# Fitting a helical minibinder to UPF0122 protein GX777_01790

Our target was the UPF0122 protein GX777_01790 from Eubacteriales. Its binding site was mostly helical, combining a stretch near the N-terminus with a leucine-rich surface toward the C-terminus. The binder, 69 residues long, laid two helices across it.

Target sequence: MDITKQNDLSHTDVCLLLDFYSGILTSRQKDLLSLYYNDDWSLSEIAEMDGATRQAVHSVIRRGVKRLVEIEDNLGLVEQHRELNQLLEKIKIKVKDENYVNLNSLLELFDHCLNRS

Starting binder: SKLERLADKLEKKMKEMLKAIIKFKKEAGIDDSEDGQEKSWRELLQIVRYYLKEIQKILDQIMEVVANN

Modelled complex:
């Protein structure tokens, strides 16, 4: 799944985007996104704390996510990290189970992902 | 086994990369100027590049072990 598509983003996807790129957000965007995605606050809870409407809070969060998606579309660092981890999990299983069928193929995919640049 | 140790080392390096990115990003928003943001991007890319090179070294060792068996 391409994590740069805003409509398909999981909670975990946005947490990774924040881990990599939160420095490009305004302080307000960073704070509200962190409360929502890292701390699992509801929009209503954030709005009450912030003194804003639920709709205004959602708008700030949506713009912040859009900005994270835009930088990821250009850099692809989160997608690369996610793909490497997925391949690593498969490699670890093959090695642990001493089942080396298709291990070379997994290693080649991992190598390609490392060197995508 | 050697393969198991190398696979564990690879996983450890991947976790170290993420930790380094998170630690770095905690300071990234201090300077909002255009120069501060460009420096922040360059530093992020340098961290990622460093860890990808370390990961490549471990992958090369794994591939050598597999090729020799």
């Amino acid at each position: 799944m391409d994590i740069t598509k805003q409509n398909d983003l999981s909670h975990t996807d946005v947490c990774l985007l924040l881990d990599f790129y939160s420095g490009i957000l305004t302080s307000r965007q960073k704070d509200l996104l962190s409360l929502y995605y890292n701390d699992d606050w509801s929009l209503s809870e954030i709005a009450e704390m912030d003194g804003a409407t639920r709709q205004a809070v959602h708008s700030v969060i949506r713009r912040g996510v859009k900005r994270l998606v835009e930088i990821e579309d250009n850099l692809g660092l989160v997608e690369q990290h996610r793909e490497l981890n997925q391949l690593l999990e498969k490699i670890k299983i093959k090695v642990k189970d001493e089942n080396y069928v298709n291990l070379n193929s997994l290693l080649e995919l991992f190598d390609h992902c490392l060197n995508r640049s | 086994s050697k393969l198991e140790r190398l696979a564990d080392k690879l996983e450890k390096k991947m976790k170290e990369m993420l930790k380094a990115i998170i630690k770095f990003k905690k300071e990234a928003g201090i300077d909002d100027s255009e120069d501060g943001q460009e420096k922040s991007w360059r530093e992020l890319l340098q961290i990622v590049r460093y860890y990808l090179k370390e990961i490549q070294k471990i992958l090369d060792q794994i591939m050598e072990v597999v090729a020799n068996n």

All structures and outcomes here came from computation, not measurement. Each trial made replacements in the parent, meaning the best binder so far, and was compared with it.

## The surface around target Phe110

We begin with trial 1, L59M, which brought a large predicted loss. Binder Leu59 had rested against target Phe110, Asp111 and Leu114. With methionine, the complex could not be modelled reliably, so we can only infer that a compact, branched side chain suited this spot better than a flexible one.

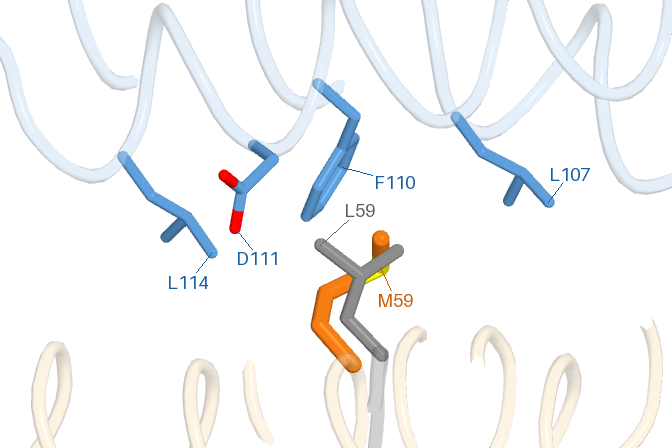
L59M beside target Leu107, Phe110, Asp111 and Leu114, with the old side chain gray, the new one orange and target residues blue. Only one of the repeated predictions is pictured each time, with dashes for its possible hydrogen bonds; some don't hold up in repeat predictions, and the text doesn't count them.

Trial 2 combined A28S and L59F, and predicted affinity fell. Binder Ser28 drew closer to target Gly23, while Phe59 exchanged target Leu114 for Leu107. Binder Gln56 lost its hydrogen bond to target Asp111, and binder Leu3 and Ile62 lost packing. The larger ring may have displaced its neighbours, though neither replacement was tested alone.

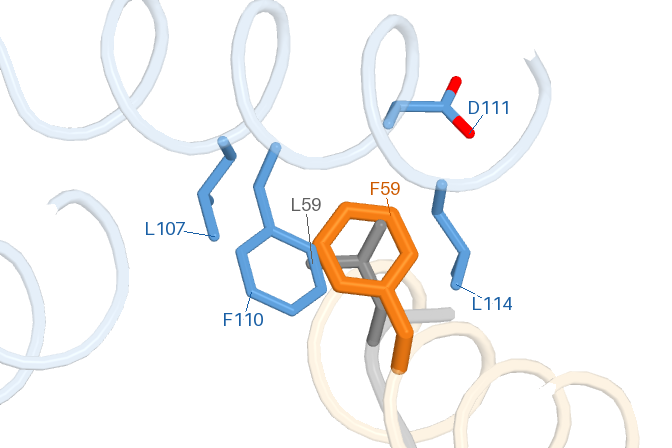
L59F among target Leu107, Phe110, Asp111 and Leu114.

With L10P and L18T in trial 3, the modelled interaction got much weaker. Binder Leu10 had touched target Leu88 and Phe110, and binder Leu18 had touched target His81. No dependable pose emerged for the variant. Proline disrupts helices, making it the likelier cause, but threonine could have contributed.

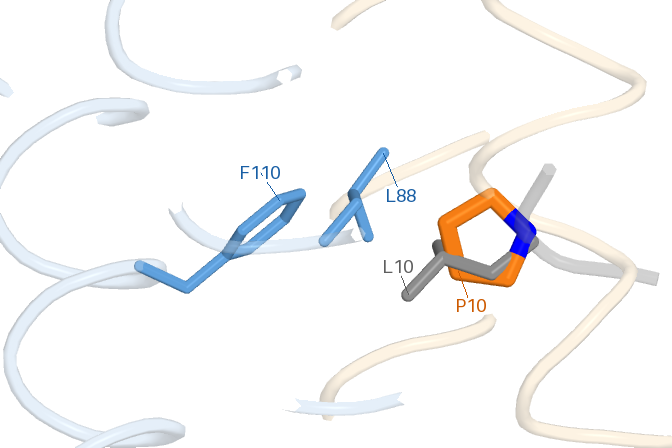
L10P next to target Leu88 and Phe110.

## The stretch around target Gly23

In trial 4, A7V and K25L gave a predicted gain. Binder Ala7 had only grazed the target, whereas valine reached target Ile91 and Lys92. Binder Lys25 had skirted target Asp19, Ser22 and Lys30, whereas leucine settled against target Tyr21. Added nonpolar contact may have helped, as may removing a positive charge near target Lys30. Both replacements entered the parent, their separate effects unknown.

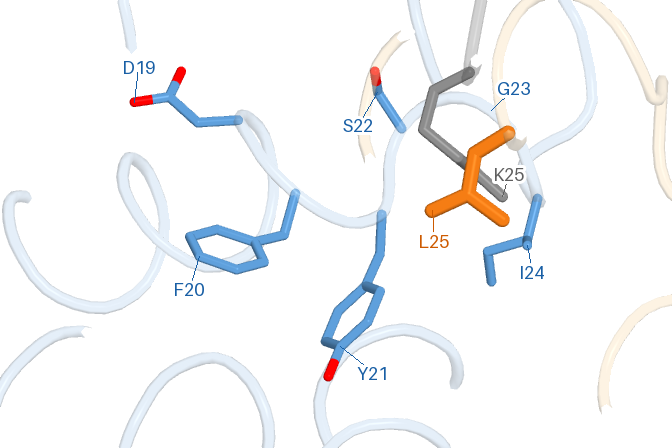
K25L alongside the target stretch from Asp19 to Ile24.

Trial 5 introduced L44R and L45M, and the modelled interaction got weaker. Both binder leucines had lain at the fringe of target Leu75. The new Arg44 hydrogen-bonded to the backbone of target Phe20, and Met45 met target Leu77, but binder Leu25 left target Tyr21. Perhaps placing a charge in these nonpolar surroundings cost more than the bond repaid.

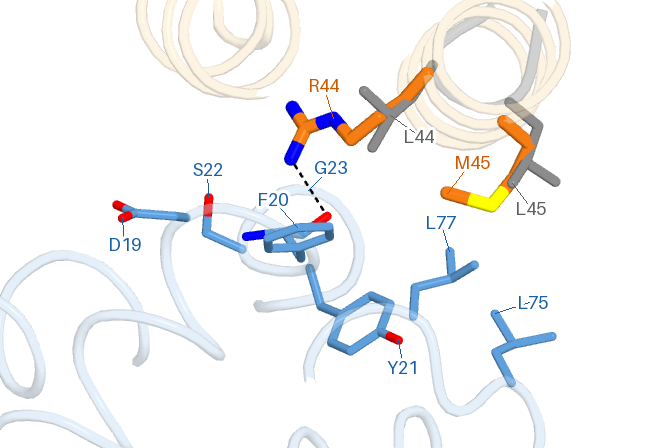
L44R and L45M near target Phe20, Leu75 and Leu77, with the old binder laid onto the new pose.

Trial 6 made the single replacement L25N, and predicted affinity rose. Like leucine, asparagine touched target Tyr21, but it also hydrogen-bonded to the backbone of target Asp19, Phe20, Ser22 and Gly23, while its own backbone bonded to target Lys30. An amide can both donate and accept hydrogen bonds, so it probably satisfied exposed backbone groups that leucine could not. Asn25 was carried forward.

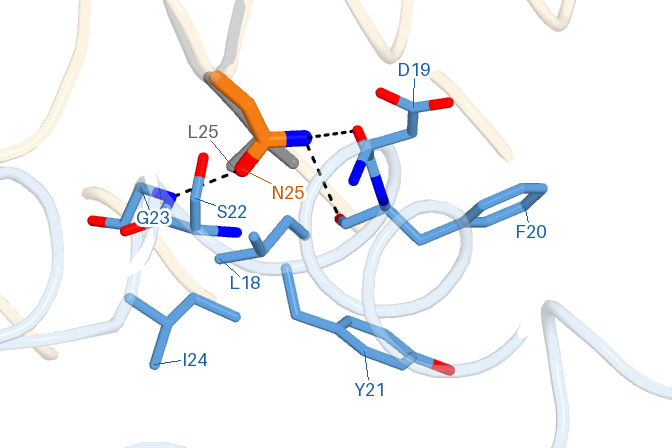
L25N beside target Asp19 through Gly23, with the old binder superposed on the new pose.

Next came S40R and W41L in trial 7, where the modelled interaction got stronger. Binder Ser40 had scarcely reached target Gly23, and the longer arginine hydrogen-bonded to its backbone. Binder Leu41 kept tryptophan's contact with target Ile24 but gave up target Leu75. The added bond is a plausible explanation, although shedding a bulky ring might also have helped. Both replacements joined the parent.

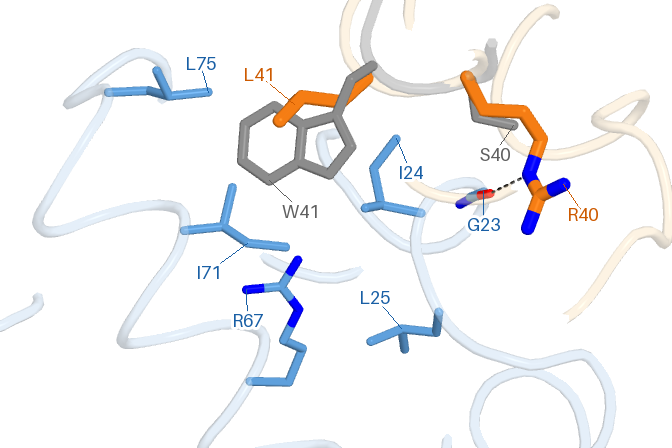
S40R and W41L near target Gly23, Ile24 and Leu75.

## Along the helices and the connecting loop

Trial 8, E11M, left predicted affinity about level. Binder Glu11 had formed a salt bridge with target Lys92 while sitting near the like charge of target Glu89. Methionine removed both effects and still lay against target Leu88 and Lys92, so lost attraction and relieved repulsion may have cancelled. The parent stayed.

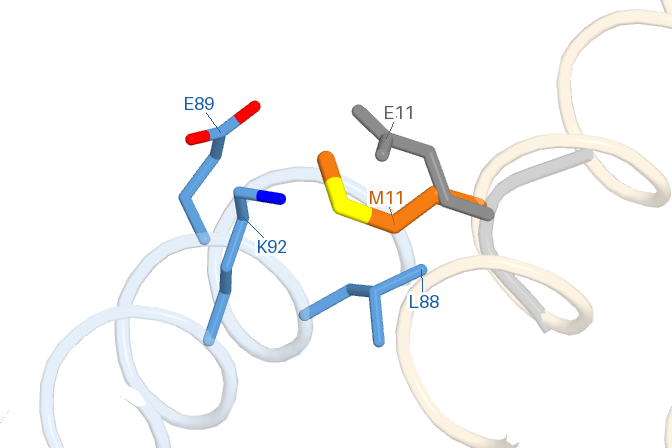
E11M facing target Leu88, Glu89 and Lys92.

L18E and I30D, in trial 9, produced no clear predicted gain or loss. Binder residue 18 kept target His81 but lost Phe20, and binder residue 30 still only brushed target Ser27. Both positions apparently had enough exposure to water to accept a charge, though neither replacement was kept.

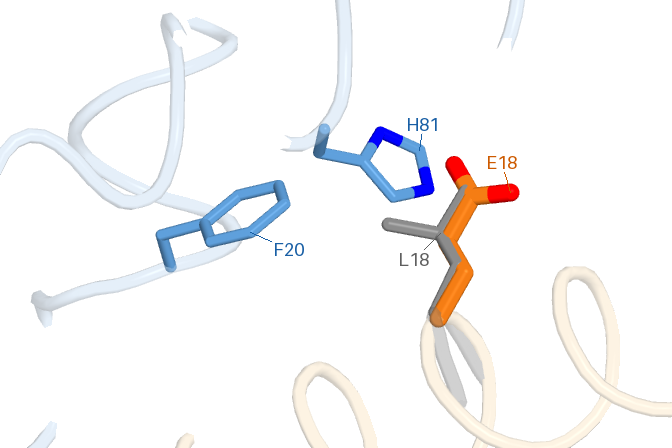
L18E beside target Phe20 and His81.

Trial 10 paired L52Q with D60N, and the modelled interaction held steady. Binder Gln52 preserved leucine's contact with target Leu114 and added a hydrogen bond to target Gln80. Binder position 60 had no lasting target contact in either form. Notice that a new hydrogen bond need not pay, perhaps because its partners must first give up water. The parent was unchanged.

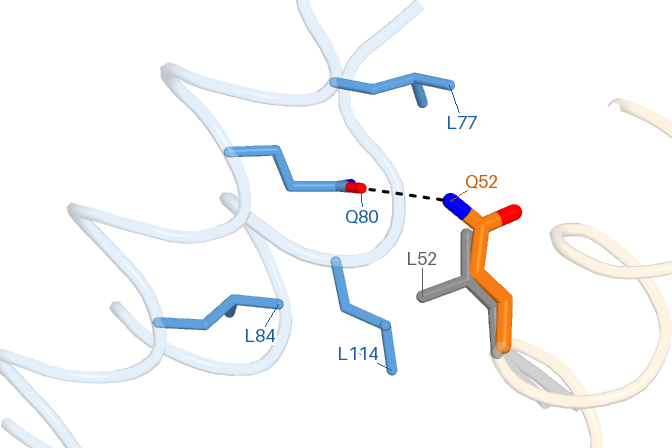
L52Q among target Leu77, Gln80, Leu84 and Leu114.

For K26D in trial 11, predicted affinity hardly moved. Binder Lys26 had been in marginal contact with target Lys30, and aspartate bonded to it through the binder backbone. Such a bond needs no particular side chain, which may explain why reversing the charge mattered so little. Lysine stayed.

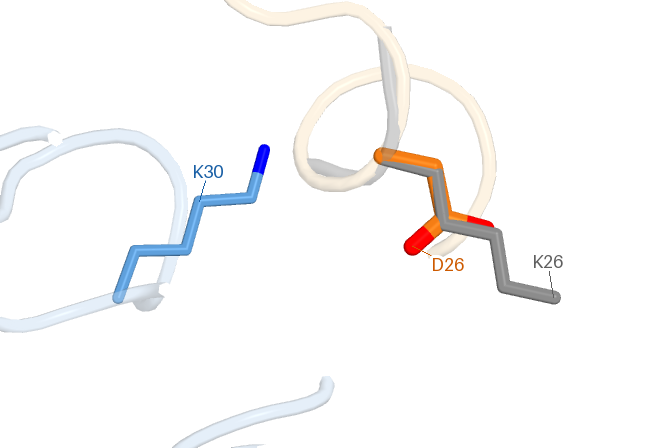
K26D next to target Lys30.

Trial 12 brought E4K and G36A, with essentially no predicted change. Binder residue 4 leaned on target Val95 as either glutamate or lysine, presumably through the hydrocarbon stem both possess. Binder residue 36 remained without a regular target partner, and neither replacement was retained.

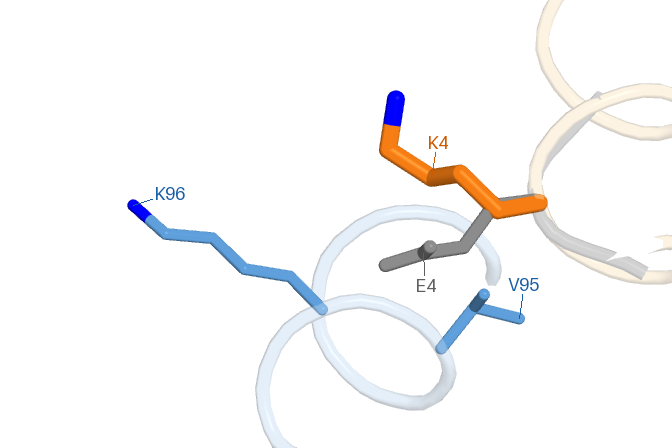
E4K beside target Val95 and Lys96.

In trial 13, E4K came with I30G, and the modelled interaction was about as strong as the parent's. Binder Lys4 again met target Val95, while glycine, like isoleucine, hardly engaged target Ser27. Nearby contacts shifted, with binder Gln37 reaching target Ile24, but the loop seemed not to need isoleucine's bulk. The parent remained.

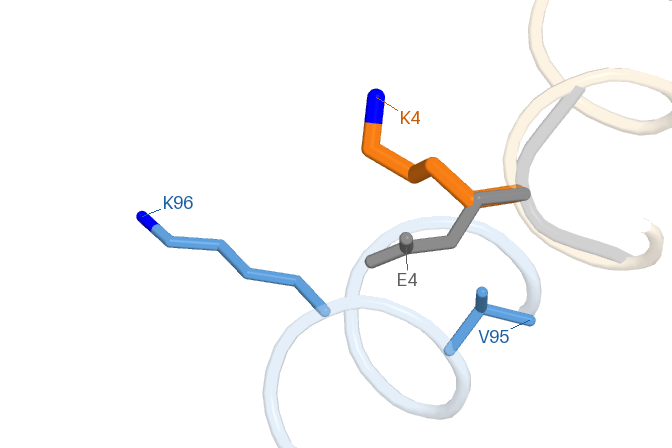
E4K with target Val95 and Lys96.

Trial 14 tested N25Q, and predicted affinity was maintained. Glutamine kept hydrogen bonds to the backbone of target Phe20 and Gly23, lost those to Asp19 and Ser22, and packed against Phe20. This suggests that having an amide here mattered more than its exact reach. Asparagine stayed in the parent.

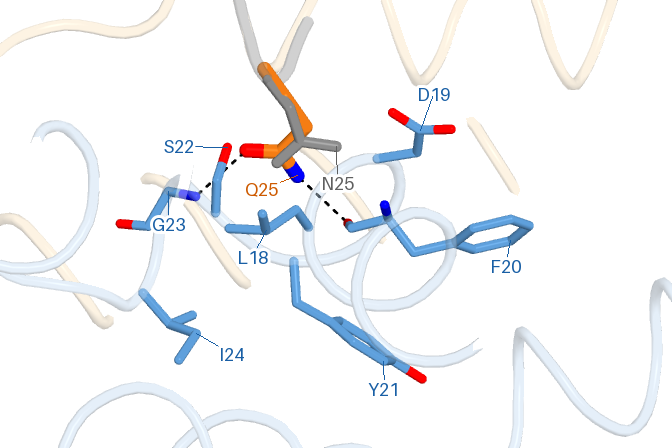
N25Q alongside target Asp19 through Ile24.

E4K and Q37I, in trial 15, made little difference to the modelled interaction. Binder residue 4 still touched target Val95, and Ile37 pressed on target Ile24, which glutamine had only skimmed. Meanwhile, target Leu114 traded binder Leu52 for Leu59. The contacts do not explain why the added packing earned nothing, and the variant was set aside.

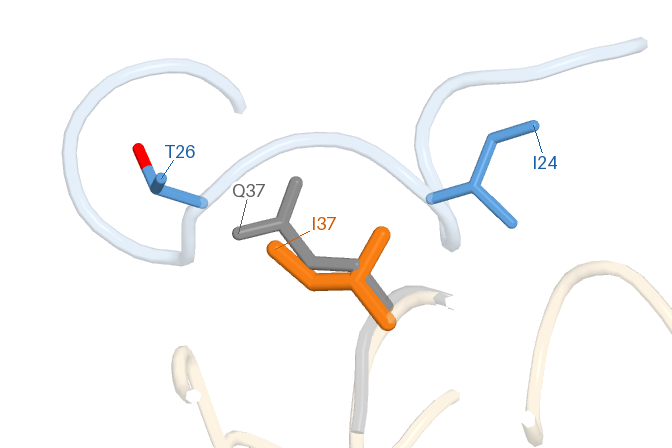
Q37I near target Ile24 and Thr26.

Trial 16 combined L10V and I30V, leaving predicted affinity much the same. Binder Val10 retained leucine's contacts with target Leu88 and Phe110, and binder residue 30 stayed at the edge of target Ser27. A smaller nonpolar residue thus appeared sufficient at position 10, although the pair was not adopted.

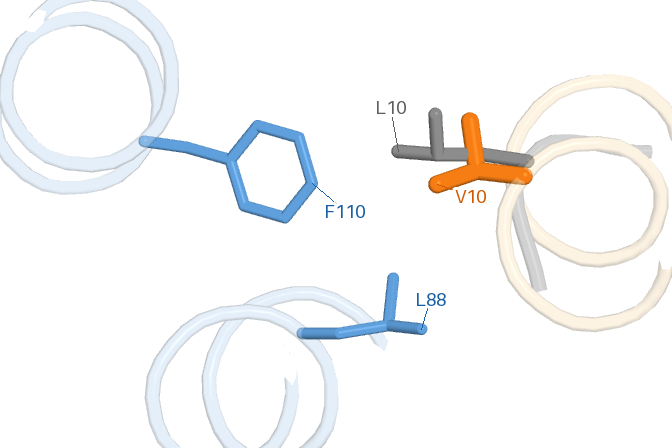
L10V against target Leu88 and Phe110.

With E11M and L18Y in trial 17, the modelled interaction got neither clearly stronger nor weaker. Binder Met11 again gave up the salt bridge while preserving the packing. Binder Tyr18 kept leucine's contacts with target Phe20 and His81 and added a hydrogen bond to target Asp19, possibly too exposed to contribute much. The parent stood.

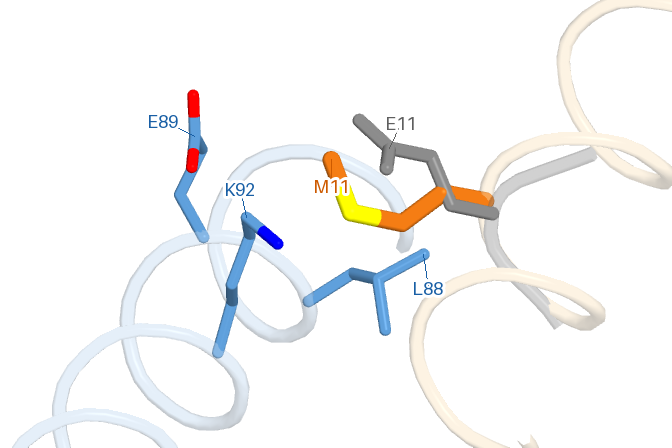
E11M beside target Leu88, Glu89 and Lys92.

## The whole interface

The best design came from trial 7. It carried A7V, K25N, S40R and W41L, and showed a large predicted gain over the start.

Its sequence: SKLERLVDKLEKKMKEMLKAIIKFNKEAGIDDSEDGQEKRLRELLQIVRYYLKEIQKILDQIMEVVANN

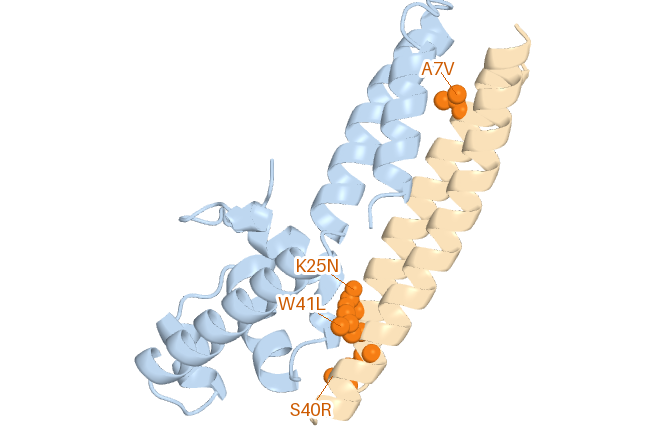
The final complex, with the target pale blue, the binder pale orange and side chains that differ from the start as orange spheres.

So what did this target want? The predictions favored a nonpolar binder face, with positions 3, 7, 10 and 14 along target Leu84 through Tyr100, and positions 55, 59, 62, 63 and 66 over target Leu107, Phe110 and Leu114. Leucine fared best of the residues tried at 59, while several of the other positions were never varied.

Around target Gly23, the predictions favored hydrogen bonds to the backbone, most clearly from asparagine or glutamine at binder position 25. Binder Arg40 with Leu41 was favored as a pair, and binder Val7 was likewise supported only in combination. Binder positions 4, 11, 26 and 30 were forgiving.

The predictions argued against methionine at binder position 59 and, less certainly because they came in pairs, against phenylalanine there, proline at 10, and arginine at 44 with methionine at 45.